Engineer: The target is the copper chaperone CopZ: MAEATLQVEGMTCNHCKMSVEKALRGLEGITAVAVDLAAKTAHVTYDPAKVNLEAMKKAVAEAGYEVK

The starting antibody Fv, with its heavy (HC) and light (LC) chains each numbered sequentially, is: VH: QVQLPESGPRLVKPSETLSLTCSVSGESITSDKYLWTWIRQHPGKGLEWIGNILFNENPDYSPSLKTRLTISIDTSKNQFYLRLNSATAADTAVYYCAREAPTPGDDPGDGMIIDVWGQGTTVTVSS VL: DIVMTQSPLSLPVTPGEPASISCRSSQSRLRSNRKIPVDWYLQKPGQSPQLLIYLTSNRFSGVPDRFSGSGSGTYFTLKISRVEAEDVGVYYCMQNIRFPPTFGQGTKVEIK

Modelled complex:
Amino acid sequence: MAEATLQVEGMTCNHCKMSVEKALRGLEGITAVAVDLAAKTAHVTYDPAKVNLEAMKKAVAEAGYEVK
Amino acid sequence: QVQLPESGPRLVKPSETLSLTCSVSGESITSDKYLWTWIRQHPGKGLEWIGNILFNENPDYSPSLKTRLTISIDTSKNQFYLRLNSATAADTAVYYCAREAPTPGDDPGDGMIIDVWGQGTTVTVSS
Amino acid sequence: DIVMTQSPLSLPVTPGEPASISCRSSQSRLRSNRKIPVDWYLQKPGQSPQLLIYLTSNRFSGVPDRFSGSGSGTYFTLKISRVEAEDVGVYYCMQNIRFPPTFGQGTKVEIK
């Protein structure tokens, strides 16, 4: 299992946190997601054989936010 | 059957603090999928979203009320609270507590709906 | 803030006839060309609001099929195919995707 911390722009409220968590948790291979609104980050635990950073960026973008 | 009775004083003097309690029954307030929400309805006017709180997070506040508003949660009592400082006649309204839940469906960007409402409590701000 | 504007504000109706309420949002798009959906609530006399329609066109559980929603861009419509006496009350459109959440002014539906 690997870990990554994504810098996610546009998360301003609890609705935003819940949307980003739902988007990332929907990806196969994700085992844990924790969003920190104050830091504007999403910490992800994942299986690198099943999911990669580009898939995570795409899922976050589809929810309406941007990974930097 | 989730129920959200509101309670608190019905009459508040100008400049004093408006304080309300929402008692949540039929559901744990510590759920990580619901937002516990305050909404008010002014006399002869429509609904206004005030703010919400997610368990273990800072609350979100309407920008128009943010400087006077505090929303808090007490998990041991399964309650959440509204405090609005420096009340004026413009704060006279029916106040509802409510539950925001994820919009049904698979799309994470579809936002939230309000699926449970309290019965509402009228608060009058008058000298 | 996204302003939601309803028309008409007062709608007298005759039971058995259709009724239509419109709602206009001040913005048509979110990020990535995503449309802003609209929810509809009904507040019957003496009651709290209740959800009727979510995501512009989906009926919430228990809502009769005489209620339908449609729209795209900035214009949204709630229709009642045949009004019943129990449908009186105030109807609100709402967006709850762009912070802060905002409601329309309400449309009062009453029997003429």

Analyst: Every structure and binding outcome here is predicted rather than measured.

Engineer: What does HC K33R+E100D do?

Analyst: HC K33 grazes target M18, and HC E100 hydrogen-bonds to target H15. The pair is expected to help and becomes the working design. HC R33 rests against target R25 despite their like charges, while HC D100 has no steady partner. The benefit may be indirect: HC N52 gains a hydrogen bond to target N14, and HC P102 meets target K22.

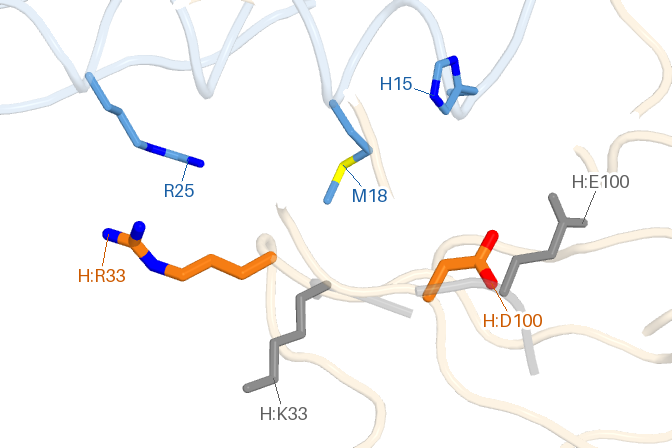
HC K33R+E100D near target H15, M18 and R25, with old side chains gray, new ones orange and target residues blue. These views use one predicted model apiece and draw its polar contacts as dashes; the description keeps to bonds found in a majority of the models.

Engineer: What about HC N56G+D106P+G109P?

Analyst: The original residues only brush the target: HC N56 at K17, HC D106 at G26, and HC G109 at S19, A23 and A63. Predicted binding is reduced. HC P109 reaches target K22, but HC D32 loses its salt bridge to target R25, and HC E57 leaves target L37. Those losses may outweigh the gains, though no single mutation can be blamed.

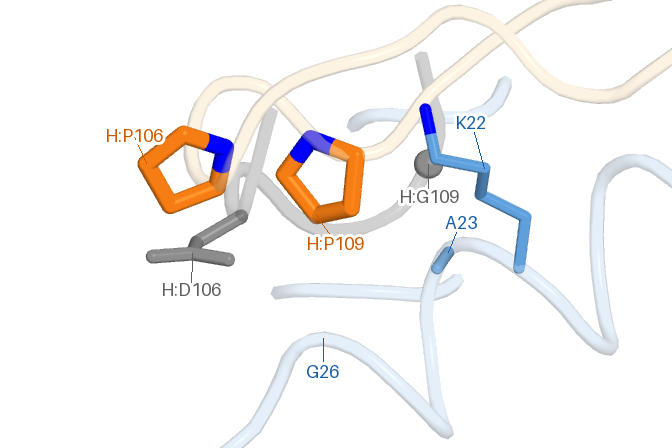
HC G109P+D106P near target K22, A23 and G26, with the old binder laid onto the new pose.

Engineer: And HC P108A+D110F+M112V?

Analyst: HC P108 sits against target A23, HC D110 skims target K22, and HC M112 covers target H15 and M18. This variant is predicted to bind better and is carried forward. HC F110 spreads across target K22, A23, E62 and A63, HC V112 keeps methionine's partners, and HC A108 makes no lasting contact. The ring plausibly helps by covering alanines and the nonpolar stretches of charged side chains, although its contribution isn't isolated.

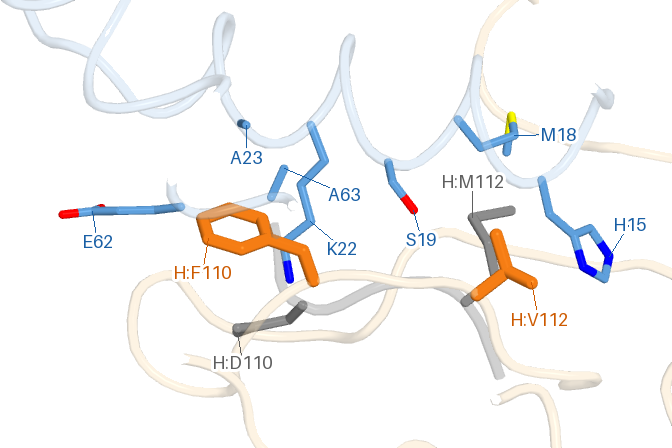
HC D110F+M112V beside target H15, M18, K22, A23, E62 and A63.

Engineer: How does HC L35T + LC N96R fare?

Analyst: HC L35 lies against target N14 and H15, and LC N96 hydrogen-bonds to that histidine. The combination is predicted to be severely damaging, and no reliable bound arrangement emerges. Losing leucine's nonpolar surface or crowding the histidine with arginine could be responsible.

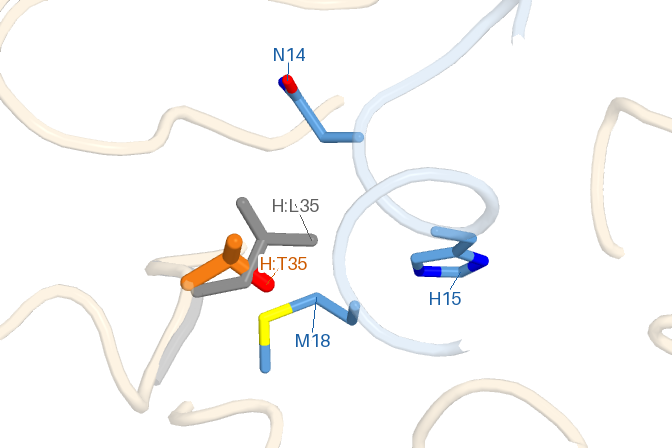
HC L35T near target N14, H15 and M18, with the variant laid onto the earlier pose.

Engineer: What happens with HC N56E+E57L+G111R?

Analyst: HC N56 has no stable contact, HC E57 touches target L37 and salt-bridges target K17, and HC G111 grazes target S19. The variant is predicted to bind far worse. Its placement is uncertain, but leucine cannot keep the salt bridge, and arginine may not fit in glycine's space.

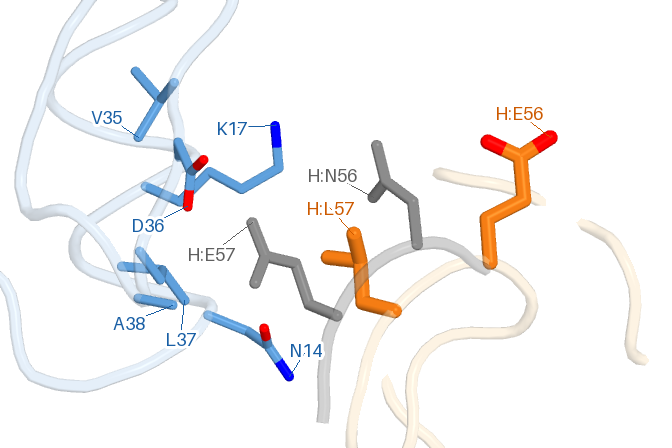
HC E57L+N56E near target N14, K17 and L37.

Engineer: And HC D100F+F110D?

Analyst: In the working design, HC D100 now hydrogen-bonds to target H15, while HC F110 covers target K22, A23, E62 and A63. These mutations are expected to hurt greatly. HC F100 presses against the histidine without that bond, HC D110 makes only glancing contacts, and HC N52 loses its bond to target N14. Each site probably receives the chemistry better suited to the other.

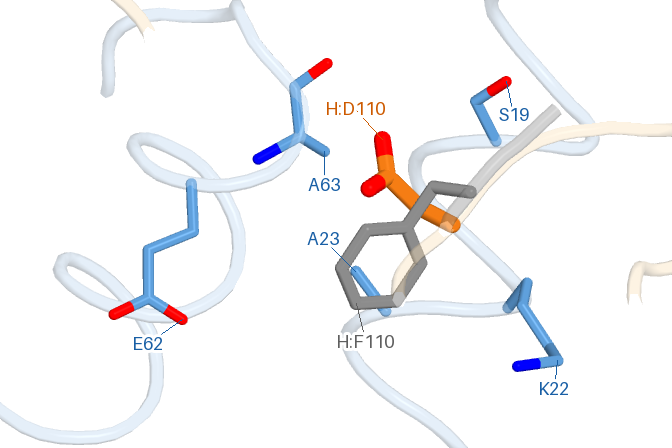
HC F110D near target S19, K22, A23, E62 and A63.

Engineer: What about HC G105Y+F110E?

Analyst: The HC G105 backbone hydrogen-bonds to target K22, part of the patch under HC F110. Predicted binding is reduced. HC E110 salt-bridges target K22 and touches target A63, but HC Y105 merely brushes target G26, and the lysine loses its bonds to the HC 105 and 109 backbones. The new charge pair apparently cannot repay the lost bonds and ring packing.

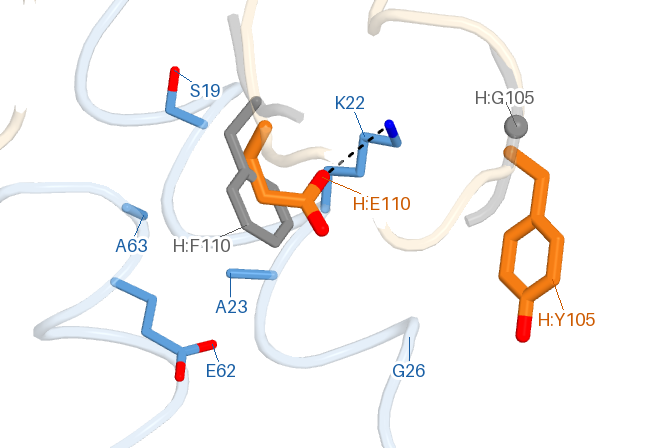
HC F110E+G105Y near target K22, G26, E62 and A63.

Engineer: How about HC L35F+F110D?

Analyst: HC L35 contacts target N14 and H15, and HC F110 spans target K22, A23, E62 and A63. The pair is predicted to be highly damaging, leaving no dependable model of the complex. It may crowd the first site while uncovering the second.

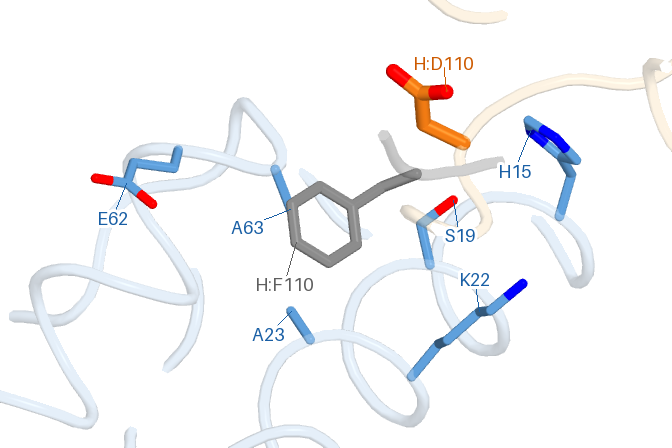
HC F110D with target K22, A23, E62 and A63.

Engineer: What does HC N58L+D60N do?

Analyst: The HC N58 backbone hydrogen-bonds to target N14. HC D60 nestles against target C13 and N14, bonding to the latter's backbone. Predicted binding is sharply reduced, with no trustworthy placement. Neutral asparagine may accept that backbone bond less well than aspartate, though the leucine could also contribute.

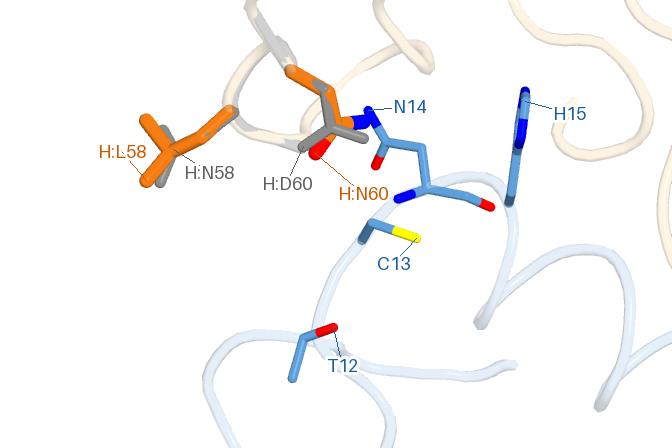
HC D60N+N58L near target C13 and N14, with the variant laid onto the earlier pose.

Engineer: And HC L54Y+G109P?

Analyst: HC L54 touches target K17, and the HC G109 backbone bonds to target K22. This variant is predicted to bind far better and becomes the working design. HC Y54 lies across target N14, K17 and M18. HC P109 and LC R34 meet target E62, and the HC A108 backbone now bonds to target K22. Tyrosine's broader face probably covers the helix better, and proline may steady its loop, but their shares can't be separated.

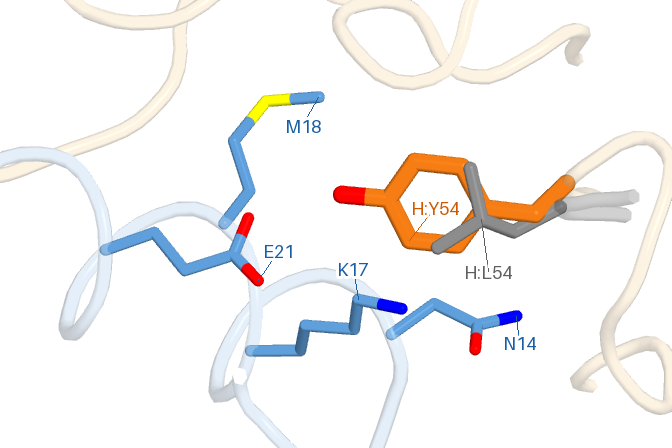
HC L54Y beside target N14, K17, M18 and E21.

Engineer: What happens with HC N58V+P102I+V112I?

Analyst: HC N58 bonds through its backbone to target N14, HC P102 contacts target M18 and K22, and HC V112 contacts target H15 and M18. The set is expected to hurt badly. All three replacements keep those partners, so their contacts don't explain it. The bulkier isoleucines may shift the loop, since HC T103 and G105 lose backbone bonds to target K22.

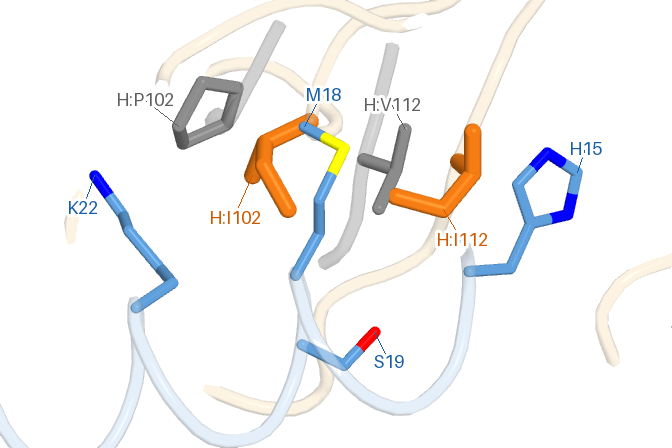
HC V112I+P102I near target H15, M18, S19 and K22.

Engineer: How does HC L35T+Y54I+F110P fare?

Analyst: HC L35 now touches target N14 and M18, HC Y54 covers both plus target K17, and HC F110 rests on target E62 and A63. Predicted binding is greatly reduced. HC T35 gains a hydrogen bond to target H15, but HC I54 keeps only target N14, and HC P110 moves to target Y65. Lost packing across these sites is the likely cost.

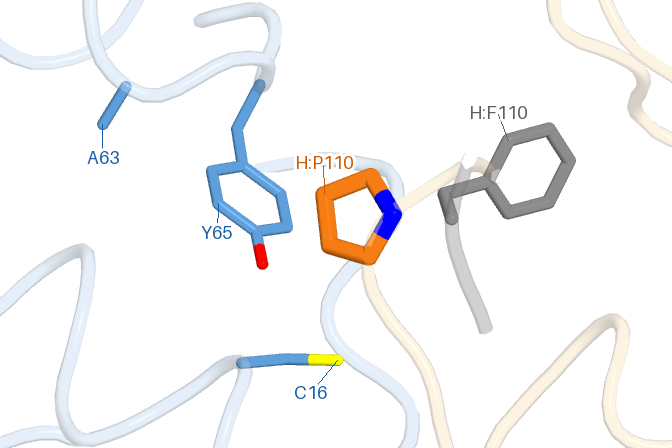
HC F110P near target C16, A63 and Y65, with the old binder laid onto the new pose.

Engineer: What about HC D106E+F110D?

Analyst: HC D106 has no steady partner, while HC F110 lies on target E62 and A63. The variant is predicted to bind worse. HC E106 stays unengaged, HC D110 retains only target A63, and HC P109 leaves target E62. Replacing the ring with a small acid near that glutamate is the likelier cause.

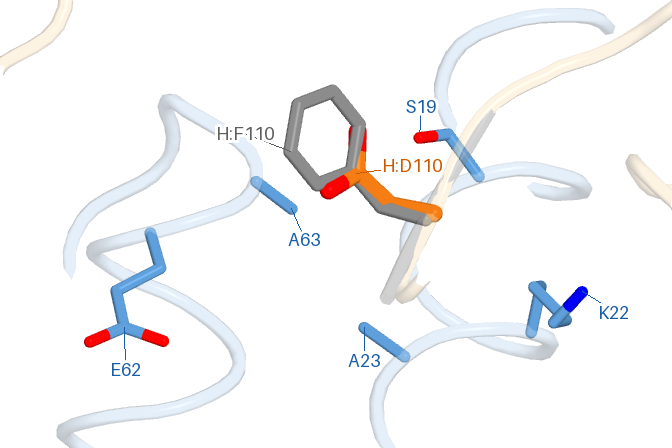
HC F110D beside target K22, E62 and A63.

Engineer: And HC L35W+G105D + LC R34W?

Analyst: HC L35 contacts target N14 and M18, the HC G105 backbone bonds to target K22, and LC R34 leans on target E62 and bonds to its backbone. The combination is predicted to be very damaging, and yields no credible complex. The tryptophans may be too bulky, and arginine's hydrogen bond is probably forfeited.

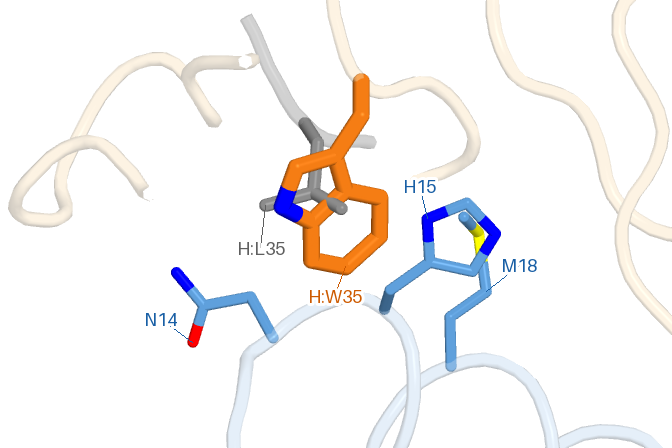
HC L35W near target N14, H15 and M18.

Engineer: What does HC D60W+P109Y+V112I do?

Analyst: HC D60 holds target C13 and N14, HC P109 touches target E62, and HC V112 meets target H15 and M18. These mutations are expected to hurt severely. The binder cannot be placed reliably, perhaps because all three side chains grow and tryptophan cannot accept aspartate's hydrogen bond.

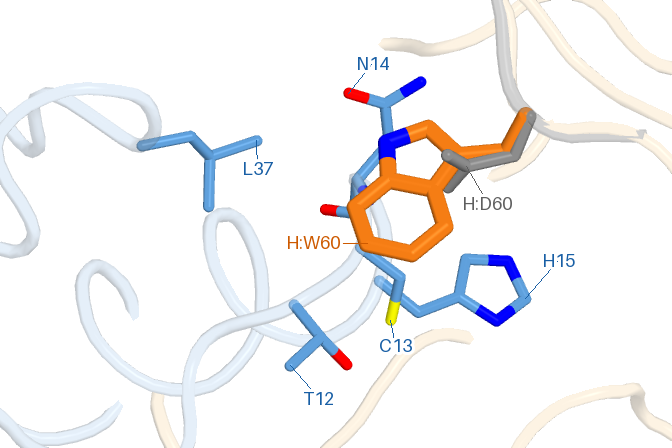
HC D60W near target T12, C13 and N14, with the variant laid onto the earlier pose.

Engineer: Which design comes out best overall?

Analyst: The one carrying HC K33R+L54Y+E100D+P108A+G109P+D110F+M112V. It is predicted to bind far better than the start, with a confidently modelled interface. Its sequence is: VH: QVQLPESGPRLVKPSETLSLTCSVSGESITSDRYLWTWIRQHPGKGLEWIGNIYFNENPDYSPSLKTRLTISIDTSKNQFYLRLNSATAADTAVYYCARDAPTPGDDAPFGVIIDVWGQGTTVTVSS VL: DIVMTQSPLSLPVTPGEPASISCRSSQSRLRSNRKIPVDWYLQKPGQSPQLLIYLTSNRFSGVPDRFSGSGSGTYFTLKISRVEAEDVGVYYCMQNIRFPPTFGQGTKVEIK

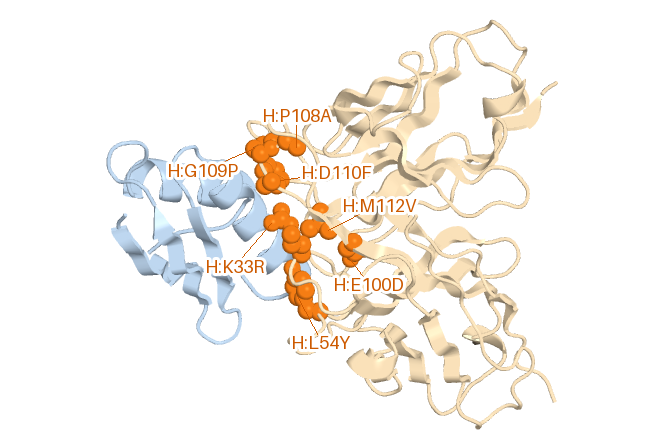
The whole final complex, with the target pale blue, the binder pale orange and side chains that differ from the start as orange spheres.

Engineer: So what does CopZ want from a binder?

Analyst: The predictions favor aromatic cover on its helices: tyrosine at HC 54 over target N14, K17 and M18, and phenylalanine at HC 110, beside HC P109, over target E62 and A63. Around target M18 they favor modest nonpolar side chains, namely HC L35, P102 and V112.

They also favor keeping the polar partners: HC D60 and N52 for target N14, HC D100 and LC N96 for target H15, HC E57 for target K17, and LC R34 for target E62. The backbone of the third HC binding loop supplies hydrogen bonds to target K22.

They disfavor acids or proline at HC 110, threonine or aromatics at HC 35, replacing the acids at HC 57 and 60, and isoleucine at HC 112. These mutations all come in combinations, so each warning about a single position remains an inference.